# Interface mutations in a minibinder against a bacterial oxidoreductase

Target, a bacterial oxidoreductase FAD/NAD(P)-binding protein: MKQIPFILQSKNKLTHDVYELVFTVPESIEVQPGQFVMFVLPKSGLKRAYSIAHTDGQTFTFIIKQIEWGLGSTEICSLETGEDIIGMVPLGHFVLRDTPSPKLFIGTGTGFAPLYAMIRALEESQSWVKSHFIFGVREQKDSFYLDELQRIQKKYPTFSFELSLSRENIPWFAHGYVTDFLKNPETVNQFSEFYLCGSPAMVQDTRAKLEELGVPKEQVFFEQY

Starting minibinder, 90 residues: SIEEAVEKLKKILIKAFSKEPGSSEEDVKNSLLGYSKERLYNKAENLEFLAKKYNSTKDPEIKKKAAKFVAKQFGIKSLKTAENVLEAAN

Predicted structure:
């Protein structure tokens, strides 16, 4: 673990309250997909953990939701290009396992970030591991990076994804909670590793459903937000 | 320290859940499971802020909003338990 400056290179608004922040660091840092940075916020002095959505070791991408009453998220989302922030990196134990096992990724909201890092690592290693990603948000306007997921799916036939909308019923997209995917045991039986990240309610409900279906606890990896 | 803040959070959750009939150690364990200590620290800092807001306001809508926020933060299904958390954190 190192404490280094992260220099903001770009900030893009993905939704009304979600931002993509891209930083560079002075020297390349090796991380495992799923790990996070603990930022030290310059005004408040608070320390805040954010999962790395993607990195090549020198450029680091984050997907951050600005939350009303959320300490720190407003401060980090207000950074301007060229400003720096101290971060402790790498941190976290929610990491992609190096196995050929079929993998199911389930993420809600910005819990997308560590799962996307794992998916990109599989793509970049040309792993060809069977994998499926269920991305849950309230409405289509709350989604992001769909073009990226479509690009990966088109390029790698062993990867697929679906967008699940809990508050909209739109043709072409699933309607409901991500746990609705788990109602069919035949679907679950296709996978040997399960990676969950997002709201505590989603993670707790999904873990309970997987246990009910007989999935061993050792095959279920998760991080709650 | 992070460790001190995390231990304080654990004690607050244990106290809040113990006030509900039929609550168990498993319920508290599930509320804490799957968090890195750094993310629990973030939640402990947020809870301290929310508890001050919850206990200092007379506005029932702000109290309800704070309780709903805490319920979401920890996956707590009972609004009463979330209120107990805010009261225990005071």
């Amino acid at each position: 673990m190192k404490q280094i400056p992260f220099i903001l290179q770009s900030k893009n608004k993905l939704t009304h309250d979600v931002y993509e922040l891209v930083f560079t660091v002075p020297e390349s840092i090796e991380v495992q997909p799923g790990q996070f940075v603990m930022f030290v916020l310059p005004k408040s002095g608070l320390k805040r953990a954010y999962s790395i959505a993607h990195t090549d070791g020198q450029t680091f991408t984050f997907i951050i939701k600005q939350i009303e009453w959320g300490l720190g998220s407003t401060e980090i989302c207000s950074l301007e290009t060229g400003e720096d922030i101290i971060g402790m990196v790498p941190l976290g134990h929610f990491v992609l396992r190096d196995t050929p096992s079929p993998k199911l990724f389930i993420g809600t909201g910005t819990g997308f970030a560590p799962l996307y890092a794992m998916i990109r690592a599989l793509e970049e290693s040309q792993s060809w591991v069977k994998s499926h990603f269920i991305f849950g948000v309230r409405e289509q306007k709350d989604s992001f990076y769909l073009d990226e997921l479509q690009r990966i799916q088109k390029k790698y036939p062993t990867f697929s994804f679906e967008l699940s909308l809990s508050r909209e019923n739109i043709p072409w997209f699933a309607h409901g909670y991500v746990t609705d995917f788990l109602k069919n045991p035949e679907t679950v039986n296709q996978f040997s590793e399960f990676y969950l990240c997002g709201s505590p309610a989603m993670v707790q409900d999904t873990r309970a459903k997987l246990e009910e279906l007989g999935v061993p606890k050792e095959q279920v990896f998760f991080e709650q937000y | 320290s992070i460790e001190e803040a995390v231990e304080k959070l654990k004690k607050i959750l244990i106290k809040a859940f113990s006030k509900e009939p039929g609550s168990s150690e498993e319920d508290v364990k599930n509320s804490l499971l799957g968090y890195s200590k750094e993310r629990l620290y973030n939640k402990a800092e947020n809870l301290e802020f929310l508890a001050k807001k919850y206990n200092s306001t007379k506005d029932p809508e702000i109290k309800k909003k704070a309780a709903k926020f805490v319920a979401k933060q920890f996956g707590i299904k009972s609004l009463k338990t979330a209120e107990n958390v805010l009261e225990a954190a005071n």

The site spans target strand residues F36, M38 and L46 to S51, the loop around W69, and the C-terminal stretch from F222 to Y225. The binder meets it mainly through helices 3 and 4 and the loop preceding helix 3. All structures and binding outcomes here are computed rather than measured. Each trial mutates the current lead, initially the starting design, and only improvements are carried forward.

## 1. R to Y at position 39

In silico, this variant's affinity declines relative to the current lead. In helix 3, R39 forms a salt bridge with target E223. Tyrosine still hydrogen-bonds to target S51 and adds packing against target F36, but apparently cannot make up for the lost charge pair.

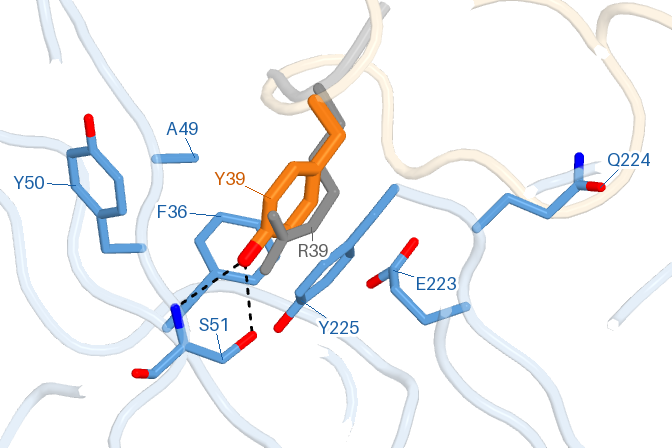
R to Y at position 39, with the old side chain gray, the new one orange, and target residues including F36, S51 and E223 blue. Dashes in these pictures mark polar contacts in a single prediction; a bond that most other predictions lack is treated as absent in the text.

## 2. S to T at position 31 and S to W at position 36

This pair seems to hurt predicted binding severely. Position 31, in helix 2, stays peripheral. At loop position 36, tryptophan trades serine's contact with target F36 for target H93 and E223, while binder K77 loses its salt bridge to target D205. The added bulk may shift the binder, although neither mutation is tested alone.

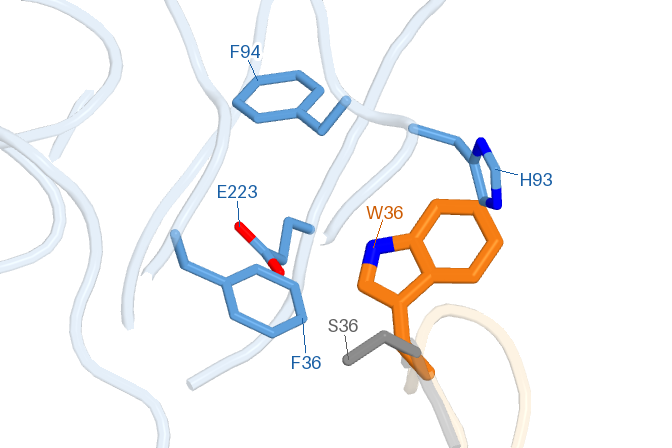
S to W at position 36, with target F36, H93 and E223.

## 3. L to N at position 33

The binder's modelled hold on the target is essentially unchanged. Loop residue L33 lies against target F222 and makes a backbone hydrogen bond to target Q224. Asparagine only grazes F222, suggesting that these contacts are dispensable.

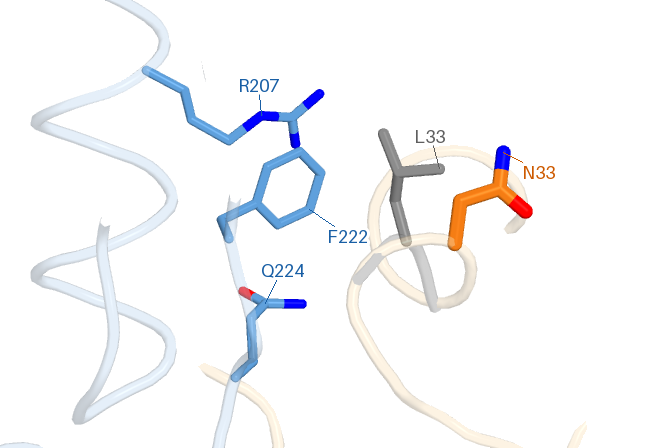
L to N at position 33, with target R207, F222 and Q224.

## 4. N to D at position 46

Carrying this mutation, the design is predicted to bind more strongly and becomes the current lead. In helix 3, a hydrogen bond to target R48 becomes a salt bridge. Aspartate offers a complementary charge in nearly the same shape, which may explain the gain in this background.

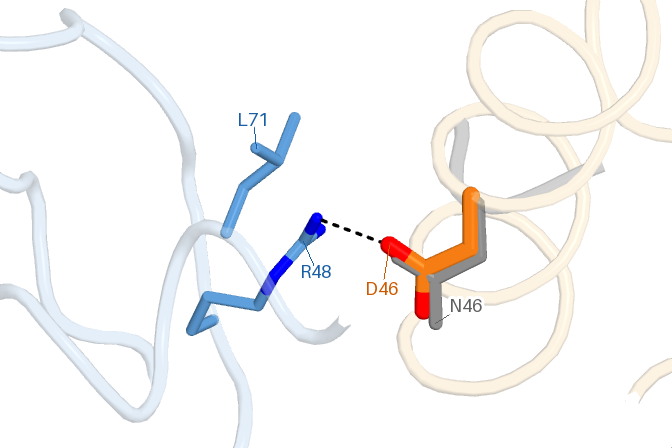
N to D at position 46, with target R48 and L71.

## 5. N to W at position 42

Computed affinity falls below that of the current lead. N42, in helix 3, hydrogen-bonds to the target backbone at K47 and A49. Tryptophan replaces these bonds with packing along target R48 to Y50, and may be too bulky so close to the strand.

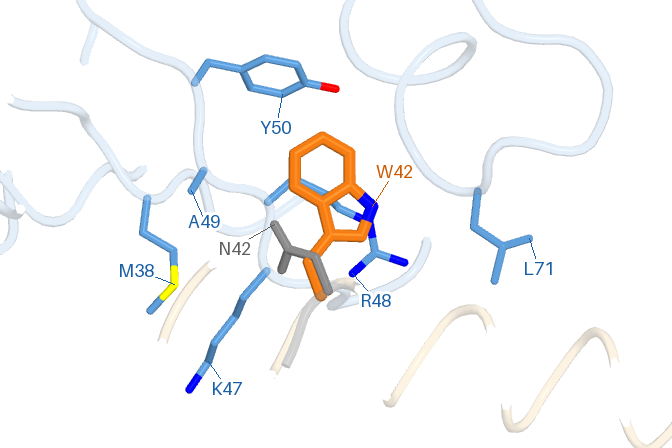
N to W at position 42, with target K47, R48, A49 and Y50.

## 6. Y to F at position 35 and E to K at position 38

Together, these mutations appear to weaken predicted binding greatly. In the current lead, loop residue Y35 contacts target Q224 and Y225, and E38 in helix 3 rests on target F36 and M38. The variant cannot be placed reliably on the target, so contacts cannot explain the loss.

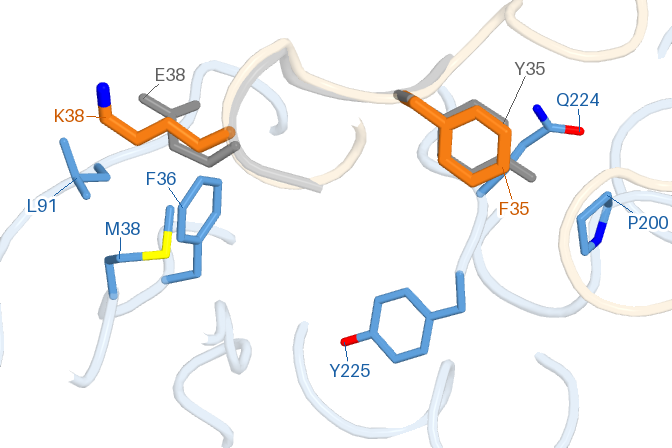
Y to F at position 35 and E to K at position 38, with target F36, M38, Q224 and Y225.

## 7. D to Y at position 46

The binder's expected hold is weaker. Tyrosine gives up the salt bridge to target R48 and only skims the target loop from I67 to W69. Binder A66 and F69 also lose some packing on that loop, suggesting that the ring fits poorly.

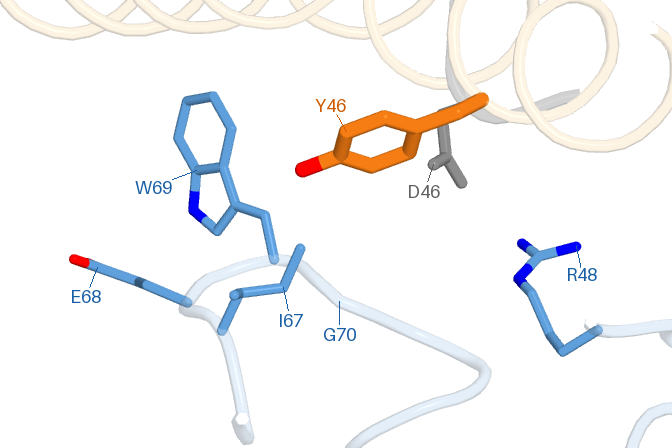
D to Y at position 46, with target R48, I67, E68 and W69.

## 8. K to M at position 65 and A to L at position 66

With both helix 4 mutations, the design is predicted to bind more weakly than the current lead. Methionine loses lysine's salt bridge to target E68 and most of its contact with target W69, while leucine keeps alanine's contact with W69. Position 65 is the likelier cause, but the effects are not separated.

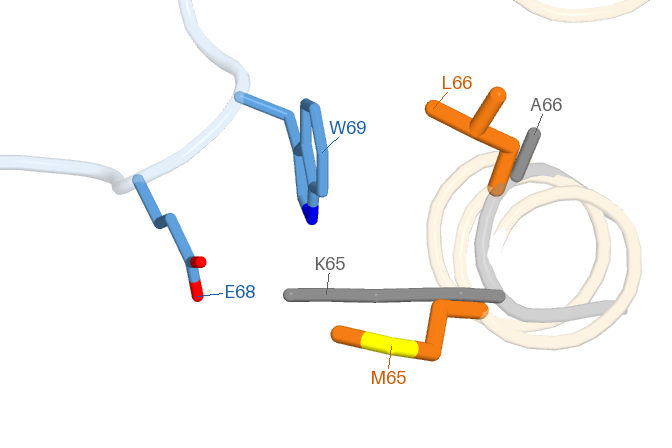
K to M at position 65 and A to L at position 66, with target E68 and W69.

## 9. G to V at position 75

In silico, affinity drops. Valine packs against target P200 and Q204, which glycine scarcely reaches, so the contacts do not account for the result. This binder loop may need a backbone conformation that glycine adopts more easily.

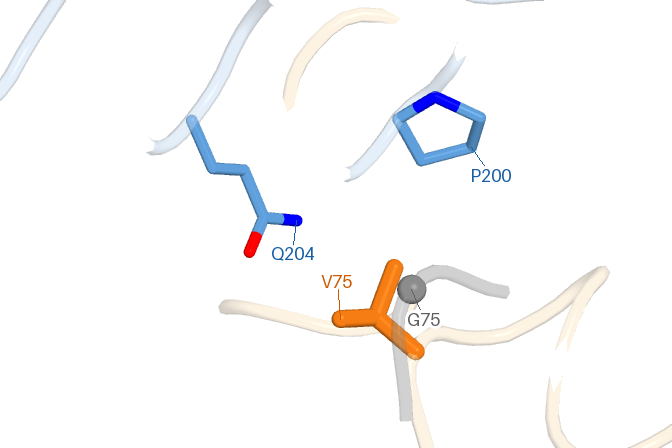
G to V at position 75, with target P200 and Q204.

## 10. Y to F at position 35

Alone, this mutation seems to help predicted binding, and it joins D46 in the current lead. Phenylalanine retains contact with target Q224 and Y225 and adds target P200, whose nonpolar ring plausibly prefers a neighbor without a hydroxyl. The loss in trial 6 therefore points to binder K38, alone or in combination.

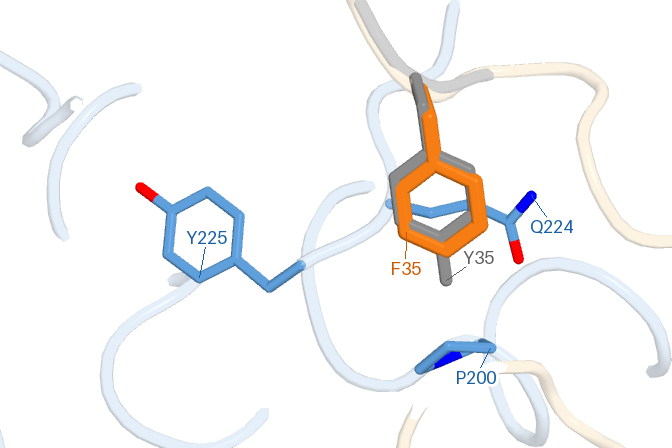
Y to F at position 35, with target P200, Q224 and Y225.

## 11. K to A at position 72

The modelled grip on the target stays about the same. In helix 4, alanine removes a positive charge near target R138 and makes only glancing contact with target P200. Any repulsion from lysine evidently costs little.

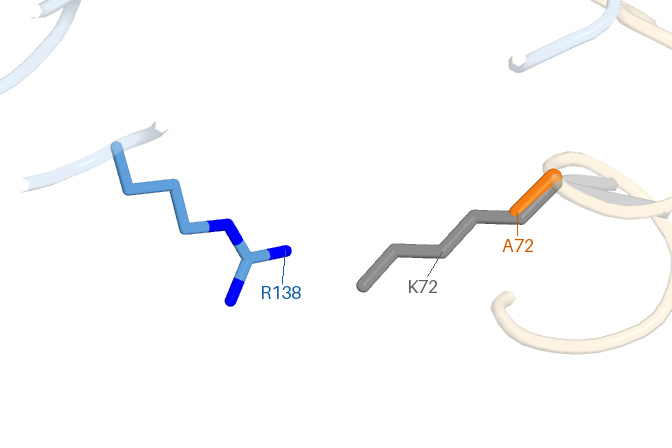
K to A at position 72, with target R138.

## 12. S to A at position 31

This variant is expected to bind much like the current lead, in which S31 makes a backbone hydrogen bond to target Q224. Alanine merely brushes target Q204 and Q224, so that bond seems to contribute little.

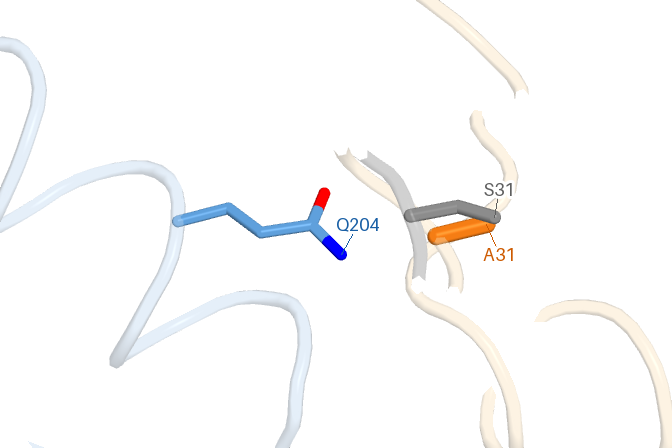
S to A at position 31, with target Q204.

## 13. L to E at position 33

Computed affinity is on par with the current lead. Glutamate preserves leucine's contacts with target F222 and Q224 and adds a salt bridge to target R207. The cost of desolvating the charges may cancel the benefit.

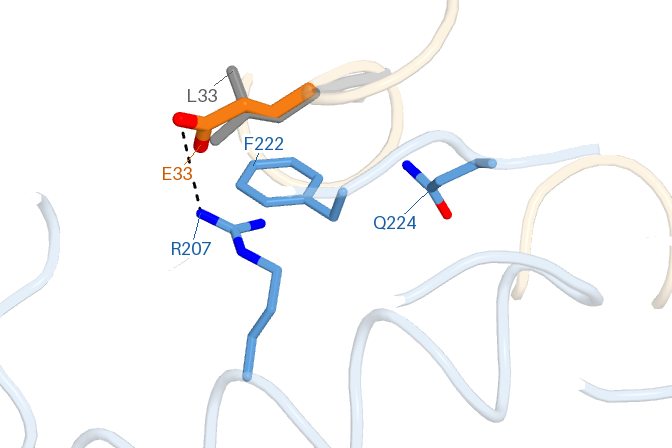
L to E at position 33, with target R207, F222 and Q224.

## 14. S to L at position 31 and N to G at position 42

The pair appears to strengthen predicted binding, and both mutations are carried forward. L31 keeps the backbone hydrogen bond to target Q224. G42 exchanges asparagine's bonds to target K47 and A49 for a backbone hydrogen bond to target R48. Binder I2, R39 and E45 gain contacts with target M38, the A49 backbone and L46, respectively. Glycine may let helix 3 settle closer, but neither mutation can be credited alone.

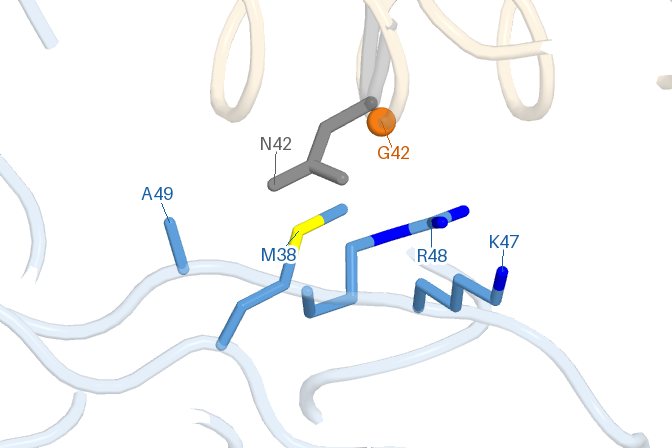
N to G at position 42, with target M38, K47, R48 and A49.

## 15. D to N at position 46

The predicted hold is about unchanged, so D46 stays. Asparagine reduces the salt bridge with target R48 to a hydrogen bond and loses a bond to the backbone of target L71. Set against trial 4, this suggests that the value of the charge depends on the surrounding sequence.

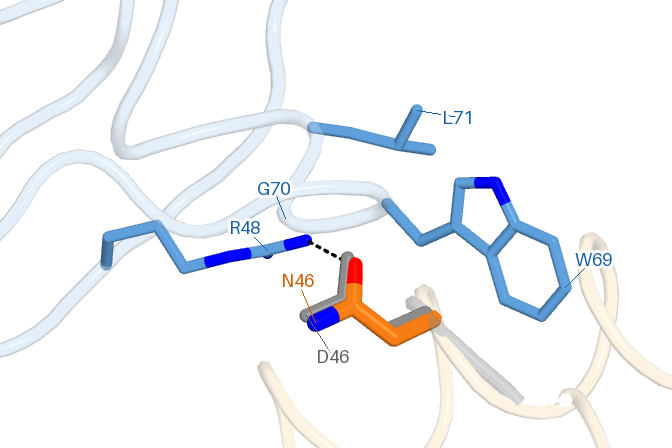
D to N at position 46, with target R48, W69 and L71.

## The final design and what the target favors

The best design overall: SIEEAVEKLKKILIKAFSKEPGSSEEDVKNLLLGFSKERLYGKAEDLEFLAKKYNSTKDPEIKKKAAKFVAKQFGIKSLKTAENVLEAAN

It carries L31, F35, G42 and D46, has a confidently modelled interface, and is predicted to bind far better than the start.

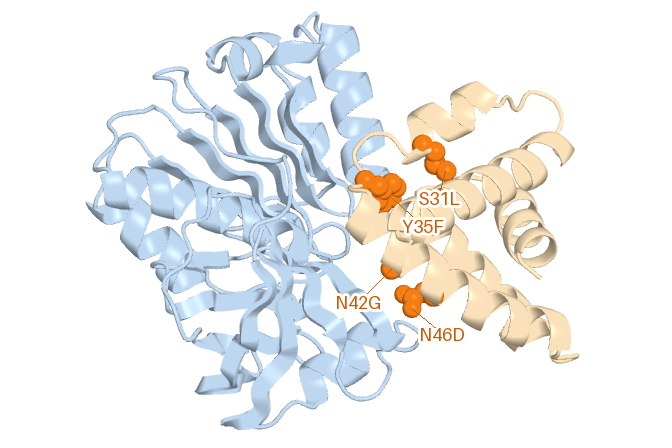
The final complex, with the target pale blue, the binder pale orange, and side chains that differ from the start as orange spheres.

The predictions favor an interface centered on binder helix 3, with arginine at 39 pairing with target E223 and a compact polar partner for target R48 at 46, where aspartate matches or beats asparagine. They also favor phenylalanine at 35 against target P200, and glycine at 42 together with leucine at 31. Binder S36, E38, K65 and A66 appear worth keeping, the last two beside target W69, though that evidence comes from paired mutations.

Binder positions 33 and 72 tolerate the substitutions tried. The predictions disfavor tyrosine at 39 or 46, tryptophan at 42 and valine at 75, even where the larger side chain adds packing.